Scientist: What is the target, and where is the site?

Colleague: It's a bacterial nucleotidyltransferase, or possibly one domain of it. The site is mostly helical, with adjoining loops and a strand, and the binder is an antibody Fv.

Scientist: The target sequence is: MDQESVRDIVRRFARALRDRGIEPERMVLYGSQARGDATEASDIDVLVVSPGFAGKSYWERIDVLSEAIYAVYAPLEAVAMTPEEWRTNDSLLGDCIREGETVLEV

The starting Fv is: VH: EVQLVESGAEVKKPGASVKVSCKASGYNFTVSGITWVRQAPGQGLEWMGWIKSGFGDTNYAQRLQGRVTMTTDTSTSTAYMELRSLRSDDTAVYYCARAKGLSLSGRGTWFDPWGQGTLVTVSS VL: DIQMTQSPSSLSASVGDRVTITCRASQSISNYLNWYQQKPGKAPKLLISAAKYLRSGVPSRFSGSGSGTDFTLTISSLQPDDFATYYCQQSFSAPWTFGQGTKLEIK

This is the structural model for those sequences.
Amino acid sequence: MDQESVRDIVRRFARALRDRGIEPERMVLYGSQARGDATEASDIDVLVVSPGFAGKSYWERIDVLSEAIYAVYAPLEAVAMTPEEWRTNDSLLGDCIREGETVLEV
Amino acid sequence: EVQLVESGAEVKKPGASVKVSCKASGYNFTVSGITWVRQAPGQGLEWMGWIKSGFGDTNYAQRLQGRVTMTTDTSTSTAYMELRSLRSDDTAVYYCARAKGLSLSGRGTWFDPWGQGTLVTVSS
Amino acid sequence: DIQMTQSPSSLSASVGDRVTITCRASQSISNYLNWYQQKPGKAPKLLISAAKYLRSGVPSRFSGSGSGTDFTLTISSLQPDDFATYYCQQSFSAPWTFGQGTKLEIK
Repeated sequence: MDQESVRDIVRRFARALRDRGIEPERMVLYGSQARGDATEASDIDVLVVSPGFAGKSYWERIDVLSEAIYAVYAPLEAVAMTPEEWRTNDSLLGDCIREGETVLEV
Repeated sequence: EVQLVESGAEVKKPGASVKVSCKASGYNFTVSGITWVRQAPGQGLEWMGWIKSGFGDTNYAQRLQGRVTMTTDTSTSTAYMELRSLRSDDTAVYYCARAKGLSLSGRGTWFDPWGQGTLVTVSS
Repeated sequence: DIQMTQSPSSLSASVGDRVTITCRASQSISNYLNWYQQKPGKAPKLLISAAKYLRSGVPSRFSGSGSGTDFTLTISSLQPDDFATYYCQQSFSAPWTFGQGTKLEIK
């Protein structure tokens, strides 16, 4: 999948999130797509940073992400963070995402 | 409240077909999937296949290819599973469940909630 | 197909006991494992997803752990409501296979 197609999918995903009350503040592409070693079978790994996730449990966040993924109907896999979580994240996953490409920022 | 309500029990003869319905309520039917899982008496759970409710795409377990059809009617938020050429070893409780997850490929999918189950008995 | 093997197949325990059920995958499935509880005559109920995340409303005495091929469901202090059959299910690749189940009975 080329970079233009990936960016189109990310834009549609952002719109699907907005339709569900989640305003993305930042979206970061990571994993094989960000490293440039993606295959045609690779998922699009994306982090969504939004203040709209504040006060939502793990399950509430993944329910919203799941609905947006199904609405876009594209090979997305997504992770949610608040801006505070993004700034303070020191996990191994956070390290991988910090090496990613920011593709939306407001 | 999210609910899945299935159609009533069925008794069929070998060679017949059965169509089980699963009516969903309490959520947006079109942004999730419906999976079907069966359980023969005293046995474990066997995944049969699933349908992405809004787009109609299906994936079936290989052993059921050619005998099973899964469909949806988005206007009534209802999923259907039809199993043809029934055999006695198709006797089972047939469950529908809402499928959600962080990937359309089904990786990381979970099944919640489940319908109450539909007993299909196939006997000569 | 990814085969899921649960151990033990059945288990007798008393209220208050700590119970451990294991699930082994025939290949690595990362953390893509779900646990379900099923009582006689009832549909399965999701307890845990992604190996360790408890579904809302599931008591905190339930916990899950593991990654790769070996996974564990633990009930820290068994209650009367916990006597049921437990299934693991991999969500790594189709077909979405289940373990054969572990029946937990009152001693």

Colleague: Numbering runs sequentially along each chain. Binder residues are marked VH or VL, and unmarked residues are the target's. Every structure and effect on binding here comes from computation, with nothing measured. Each mutant is compared with the template, the best design so far.

Scientist: VH Asp57 hydrogen-bonds to Tyr73 and rests against it, while the VL Leu54 backbone bonds to Trp59. Is predicted binding better after VH Asp57Pro and VL Leu54Phe, or not?

Colleague: It's worse, and the model can't place this mutant reliably. Proline cannot replace the aspartate's hydrogen bond, and phenylalanine adds bulk, so either swap could be responsible.

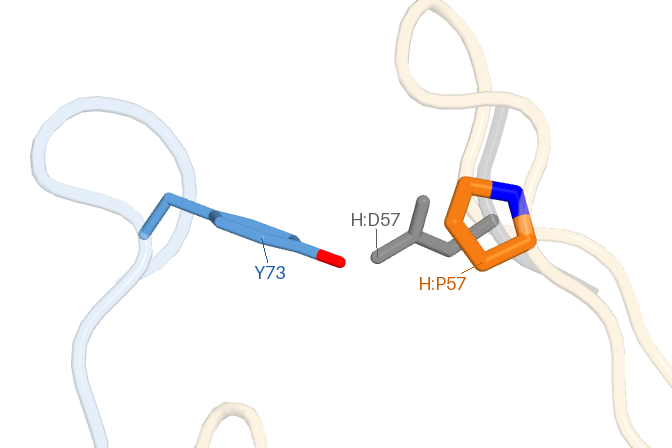
VH Asp57Pro near Tyr73, with the old side chain gray, the new one orange and the target's residues blue. Dashes in these pictures mark polar contacts in a single prediction; some don't hold up in repeat predictions, and the text doesn't count them.

Scientist: VL Ser49, in the framework, lies against Trp59. Is the VL Ser49Asn mutant modelled as tighter or looser?

Colleague: Tighter, so it becomes the template. The asparagine keeps that contact and hydrogen-bonds to Tyr58, while VL Leu46 now meets Trp59 too. The amide probably reaches a partner that serine is too short for.

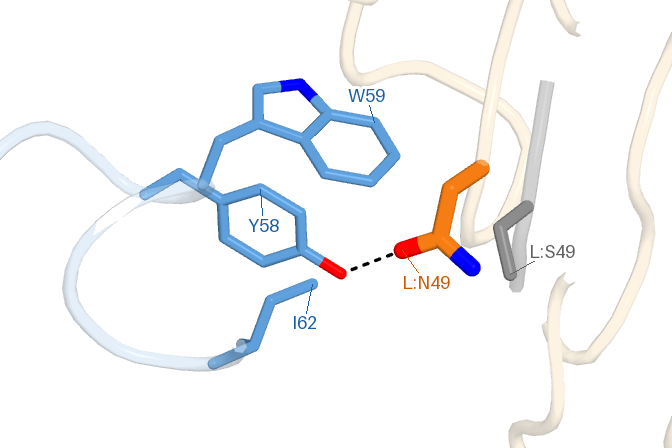
VL Ser49Asn with Tyr58, Trp59 and Ile62.

Scientist: VL Ala50 grazes Tyr58, and VL Tyr53 sits against it. Do VL Ala50Phe and VL Tyr53Leu improve predicted binding?

Colleague: No, it falls steeply, and no dependable pose emerges. A new ring may crowd Tyr58, or losing the old ring may remove its support. This pair can't separate the two.

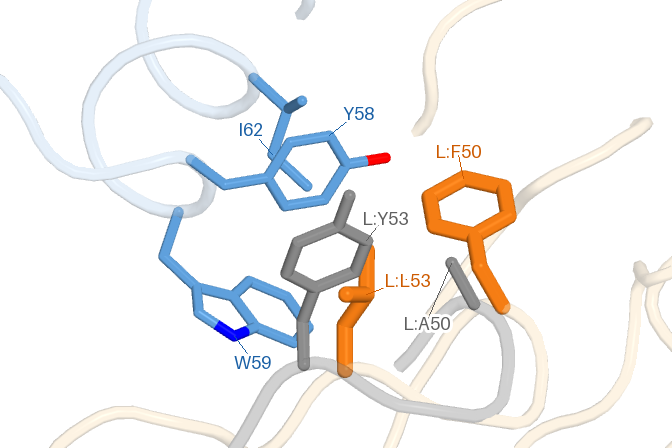
VL Tyr53Leu and VL Ala50Phe with Tyr58, Trp59 and Ile62.

Scientist: Take that same Tyr58 contact. Is binding expected to be better after VL Tyr53Lys alone?

Colleague: No, worse. Lysine still lies against Tyr58, but a flexible chain is probably a poor substitute for a broad aromatic face.

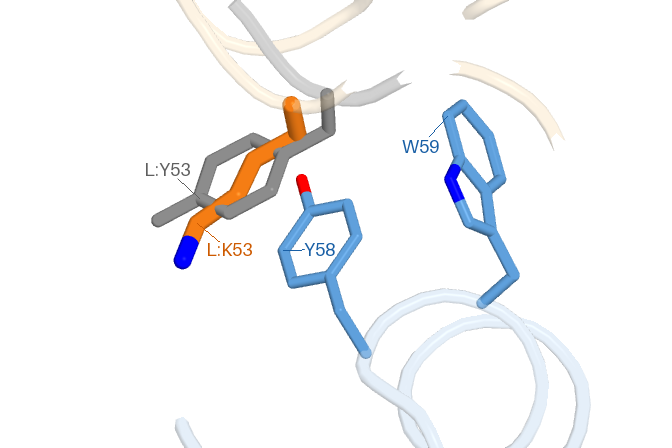
VL Tyr53Lys with Tyr58 and Trp59.

Scientist: VH Ser32 only brushes Tyr70. Is VH Ser32Met predicted to be tighter or looser?

Colleague: Looser. Its backbone now bonds to Tyr70, as does that of VH Ser53, and VH Phe55 reaches the same residue. But VH Val31 loses Glu67 and Ala71, and VH Leu104 loses Ile69. The larger side chain seems to shift the loops at a net cost.

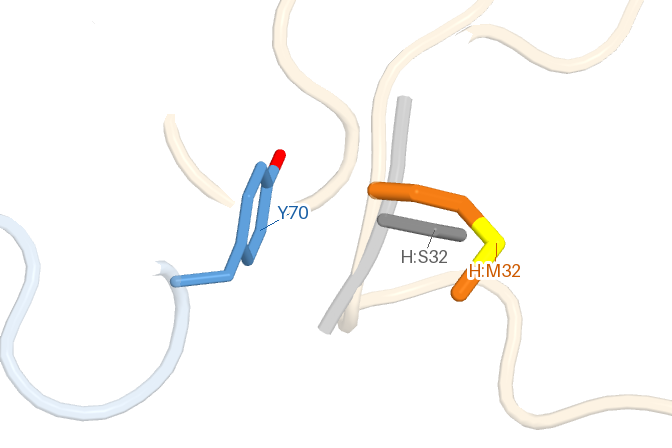
VH Ser32Met beside Tyr70.

Scientist: VL Arg55 rests on Trp59. Does VL Arg55Asn raise the computed affinity?

Colleague: No, it lowers it, although asparagine still touches Trp59. A long, positive side chain can lie across a tryptophan ring and attract its electrons, which a short, neutral amide presumably does less well.

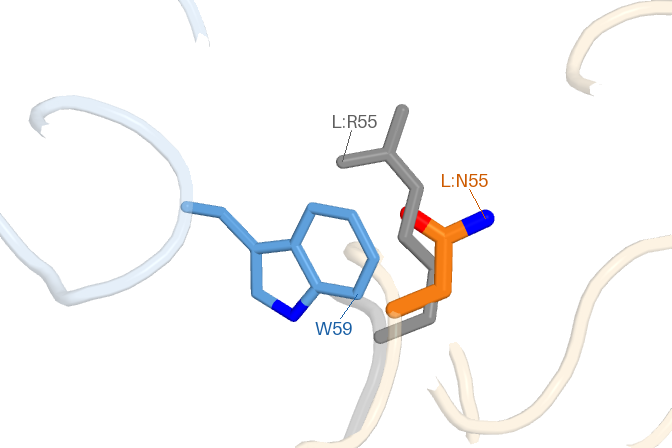
VL Arg55Asn beside Trp59.

Scientist: VH Ala99 hardly touches Tyr70. Is modelled binding better after VH Ala99Leu, or not?

Colleague: It's essentially unchanged, so the template stays. Leucine is just as marginal a contact, suggesting that the extra bulk finds little target surface to cover.

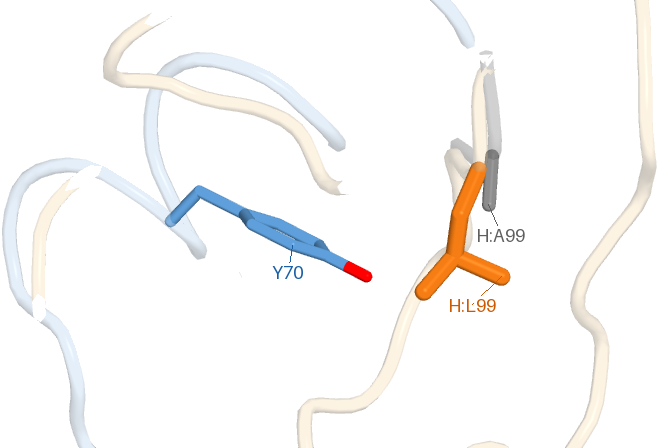
VH Ala99Leu near Tyr70.

Scientist: VH Val31 contacts Glu67 and Ala71, and VL Arg55 has its Trp59 contact. With VH Val31Pro and VL Arg55Lys, is the prediction tighter or looser?

Colleague: Looser. Both new residues keep the old partners, so the contacts don't explain it. Proline might constrain the loop unfavorably, but this mutant alone can't assign the cause.

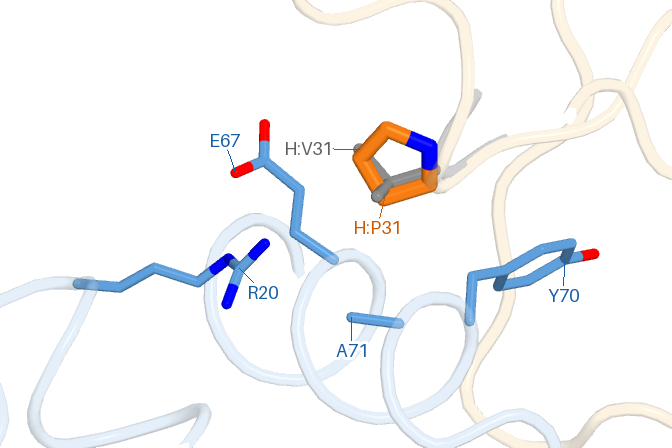
VH Val31Pro with Arg20, Glu67, Tyr70 and Ala71.

Scientist: VL Tyr32 hydrogen-bonds to Glu77. Does VL Tyr32Phe help predicted binding?

Colleague: No, it stays about the same. Without the hydroxyl, the bond disappears and the ring only skims Glu77. That bond seems to be worth little, perhaps because water can satisfy the glutamate equally well.

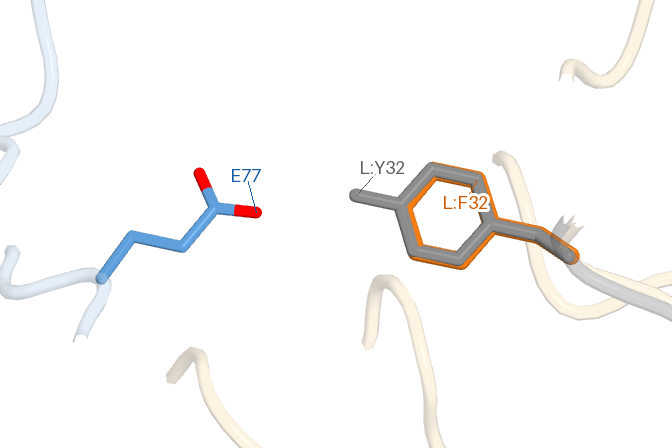
VL Tyr32Phe beside Glu77.

Scientist: VH Arg107 has no consistent partner, and VH Trp110 lies against Trp59 and Ile62. Is computed binding better after VH Arg107Asp and VH Trp110Phe?

Colleague: It's about level. Phenylalanine keeps both contacts, so a smaller ring may suffice. The aspartate sits near Asp43 and Glu77, which share its charge, and VH Lys100 loses its Ser66 contact and Glu67 salt bridge. The contacts don't show why that costs so little.

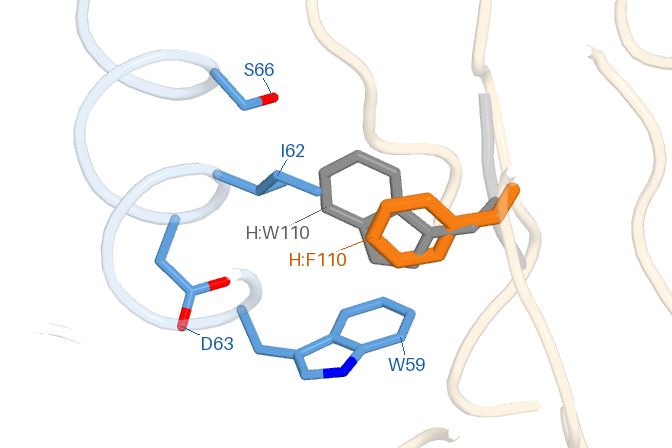
VH Trp110Phe with Trp59, Ile62, Asp63 and Ser66.

Scientist: In the template, VH Lys100 forms salt bridges with Asp63 and Glu67 and touches Ser66, while VL Leu54 bonds to Trp59 through its backbone. Are VH Lys100Thr and VL Leu54Ala expected to tighten or loosen binding?

Colleague: To loosen it greatly. Alanine preserves the backbone bond, but threonine forms no salt bridges and scarcely reaches Ser66. Losing the positive charge against this acidic helix is the likelier cause, though neither swap is tested alone.

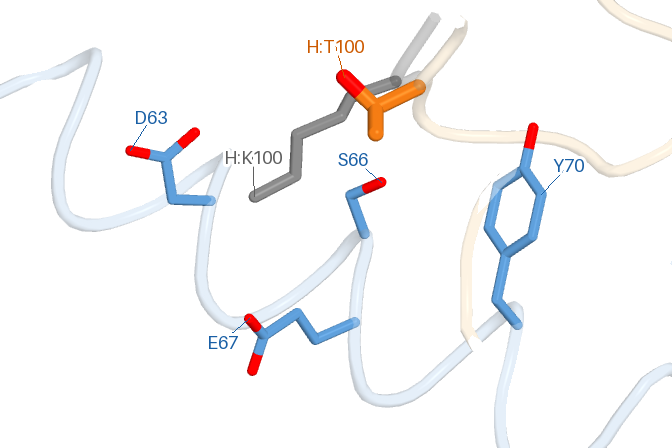
VH Lys100Thr with Asp63, Ser66, Glu67 and Tyr70.

Scientist: Return to VH Val31, against Glu67 and Ala71, and VL Leu54, bonded to Trp59. Do VH Val31Lys and VL Leu54Gln improve predicted binding?

Colleague: No, it hardly moves. Glutamine keeps the backbone bond, and the lysine ends up near Arg20, another positive charge. The VH Ser53 backbone and VH Phe55 gain Tyr70, while VH Leu104 loses Ile69 and Tyr70. Gains and losses may simply cancel.

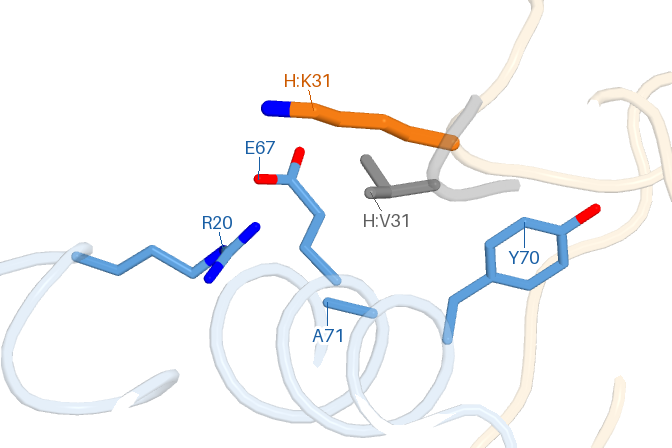
VH Val31Lys with Arg20, Glu67, Tyr70 and Ala71.

Scientist: VL Ser56 just grazes Trp59. Is modelled binding better after VL Ser56Val, or not?

Colleague: It's much the same. Valine does settle against Trp59, but so small a nonpolar patch apparently adds too little to matter.

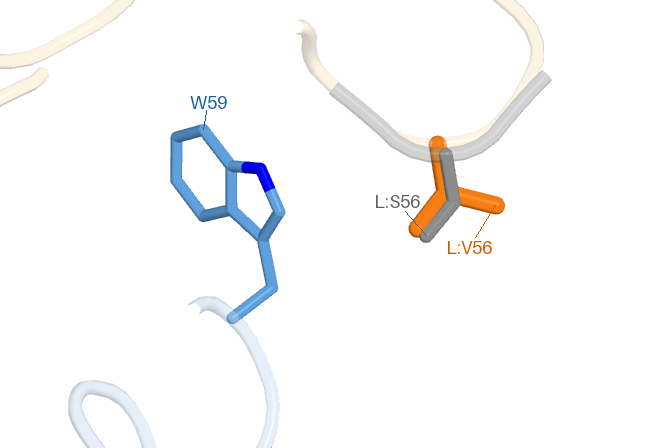
VL Ser56Val beside Trp59.

Scientist: What about VL Arg55Lys by itself, where the arginine rests on Trp59? Is the prediction tighter or looser?

Colleague: Neither; it roughly matches the template. Lysine keeps the contact and, unlike asparagine, offers length and positive charge, which may be what this position needs. That also points to VH Val31Pro as the likely problem in the earlier pair.

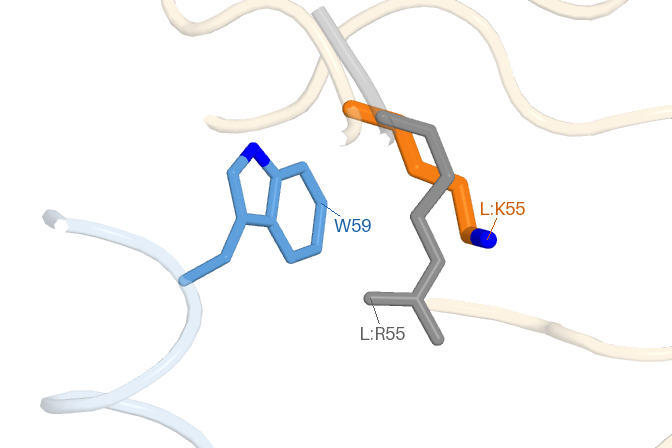
VL Arg55Lys beside Trp59.

Scientist: VL Tyr53 lies against Tyr58, next to the VL Leu54 backbone bond with Trp59. Do VL Tyr53Ser and VL Leu54Tyr raise the expected affinity?

Colleague: No, it drops sharply, and neither new residue holds a stable contact with the target. Serine cannot cover Tyr58 as a ring does. The added bulk at VL 54 may also contribute, since both mutants with an aromatic there fare poorly, though always alongside another swap.

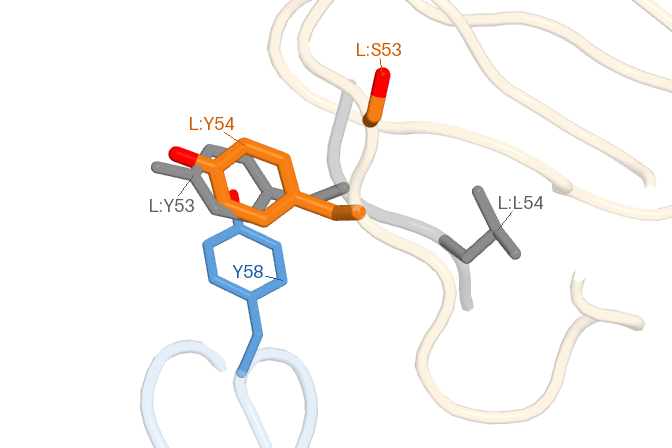
VL Tyr53Ser and VL Leu54Tyr near Tyr58, with the old binder laid onto the new pose.

Scientist: VH Phe55 rests on Tyr73, and VH Val31 on Glu67 and Ala71. Is predicted binding better after VH Val31Met and VH Phe55Tyr?

Colleague: Better, yes, and this becomes the template. The new tyrosine hydrogen-bonds to the backbone of Tyr70 and Ala71 and lies against Tyr70 and Tyr73. Methionine keeps only Ala71. The VH Ser32 and VH Ser53 backbones bond to Tyr70, while VH Leu104 lets go of Ile69 and Tyr70. Similar shifts appear in mutants that don't improve, so the added hydroxyl is a plausible explanation, but it isn't isolated from the methionine.

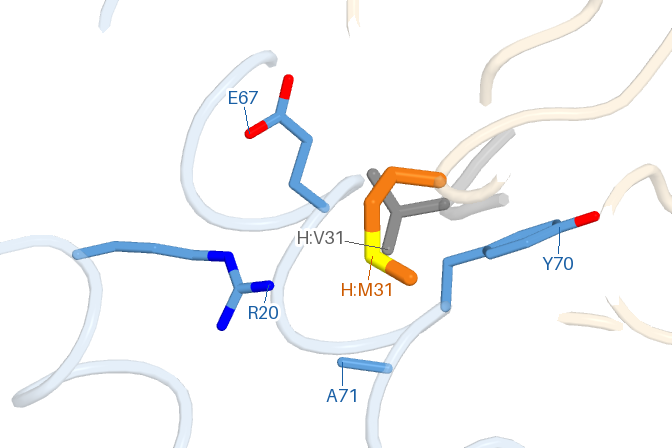
VH Val31Met with Arg20, Glu67, Tyr70 and Ala71.

Scientist: Now the VH Ser53 backbone bonds to Tyr70, and VL Ser56 still only brushes Trp59. Is the mutant with VH Ser53Ala and VL Ser56Tyr modelled as tighter or looser?

Colleague: Tighter, so both swaps join the template. Alanine keeps the backbone bond, and tyrosine lies against Trp59, perhaps covering more of it than valine can. VH Ser103 and VH Ser105 also gain hydrogen bonds to Asp43, and VH Leu104 regains Tyr70. Either swap, or both, could account for the gain.

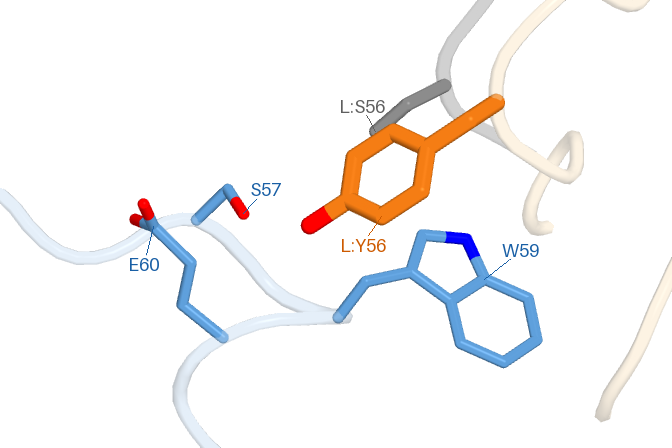
VL Ser56Tyr with Ser57, Trp59 and Glu60.

Scientist: Which design is best overall?

Colleague: That one, with VH Val31Met, VH Ser53Ala, VH Phe55Tyr, VL Ser49Asn and VL Ser56Tyr. It is predicted to bind far better than the start, with a confidently modelled interface.

Its sequence is: VH: EVQLVESGAEVKKPGASVKVSCKASGYNFTMSGITWVRQAPGQGLEWMGWIKAGYGDTNYAQRLQGRVTMTTDTSTSTAYMELRSLRSDDTAVYYCARAKGLSLSGRGTWFDPWGQGTLVTVSS VL: DIQMTQSPSSLSASVGDRVTITCRASQSISNYLNWYQQKPGKAPKLLINAAKYLRYGVPSRFSGSGSGTDFTLTISSLQPDDFATYYCQQSFSAPWTFGQGTKLEIK

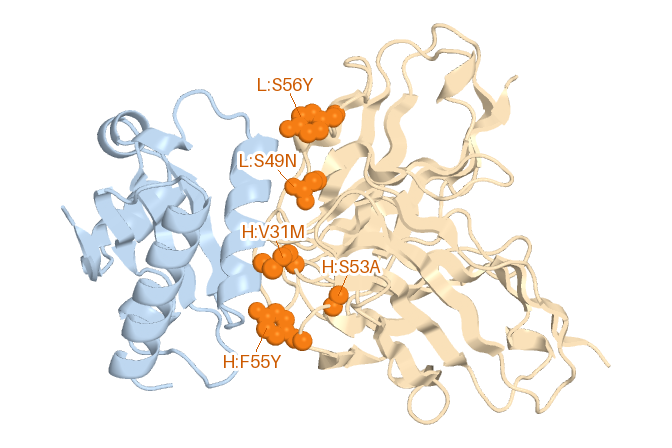
The whole final complex, with the target pale blue, the binder pale orange and the side chains that differ from the start as orange spheres.

Scientist: So what does this target want from a binder?

Colleague: The predictions favor covering two aromatic patches and answering the negative charge between them. At Tyr58 and Trp59, they favor an amide at VL 49, a ring at VL 53 and a long, positive side chain at VL 55. The best design adds tyrosine at VL 56. VL 54 bonds through its backbone and appears to accept glutamine.

At Tyr70 and Tyr73, the favored arrangement has VH Tyr55 bonding to the target's backbone, VH Asp57 bonding to Tyr73, VH Met31 and VH Leu104 supplying nonpolar contact, and small residues at VH 32 and VH 53. Between the patches, VH Lys100 pairs with Asp63, VH Leu102 covers Ile62 and Leu65, and an aromatic at VH 110 meets Trp59 and Ile62. VH Ser103 and VH Ser105 offer hydrogen bonds to Asp43.

The predictions argue against removing the VL 53 ring, or putting asparagine at VL 55 or methionine at VH 32. On weaker evidence from paired swaps, they also disfavor losing the VH 100 charge, proline at VH 31 or VH 57, and aromatics at VL 50 or VL 54.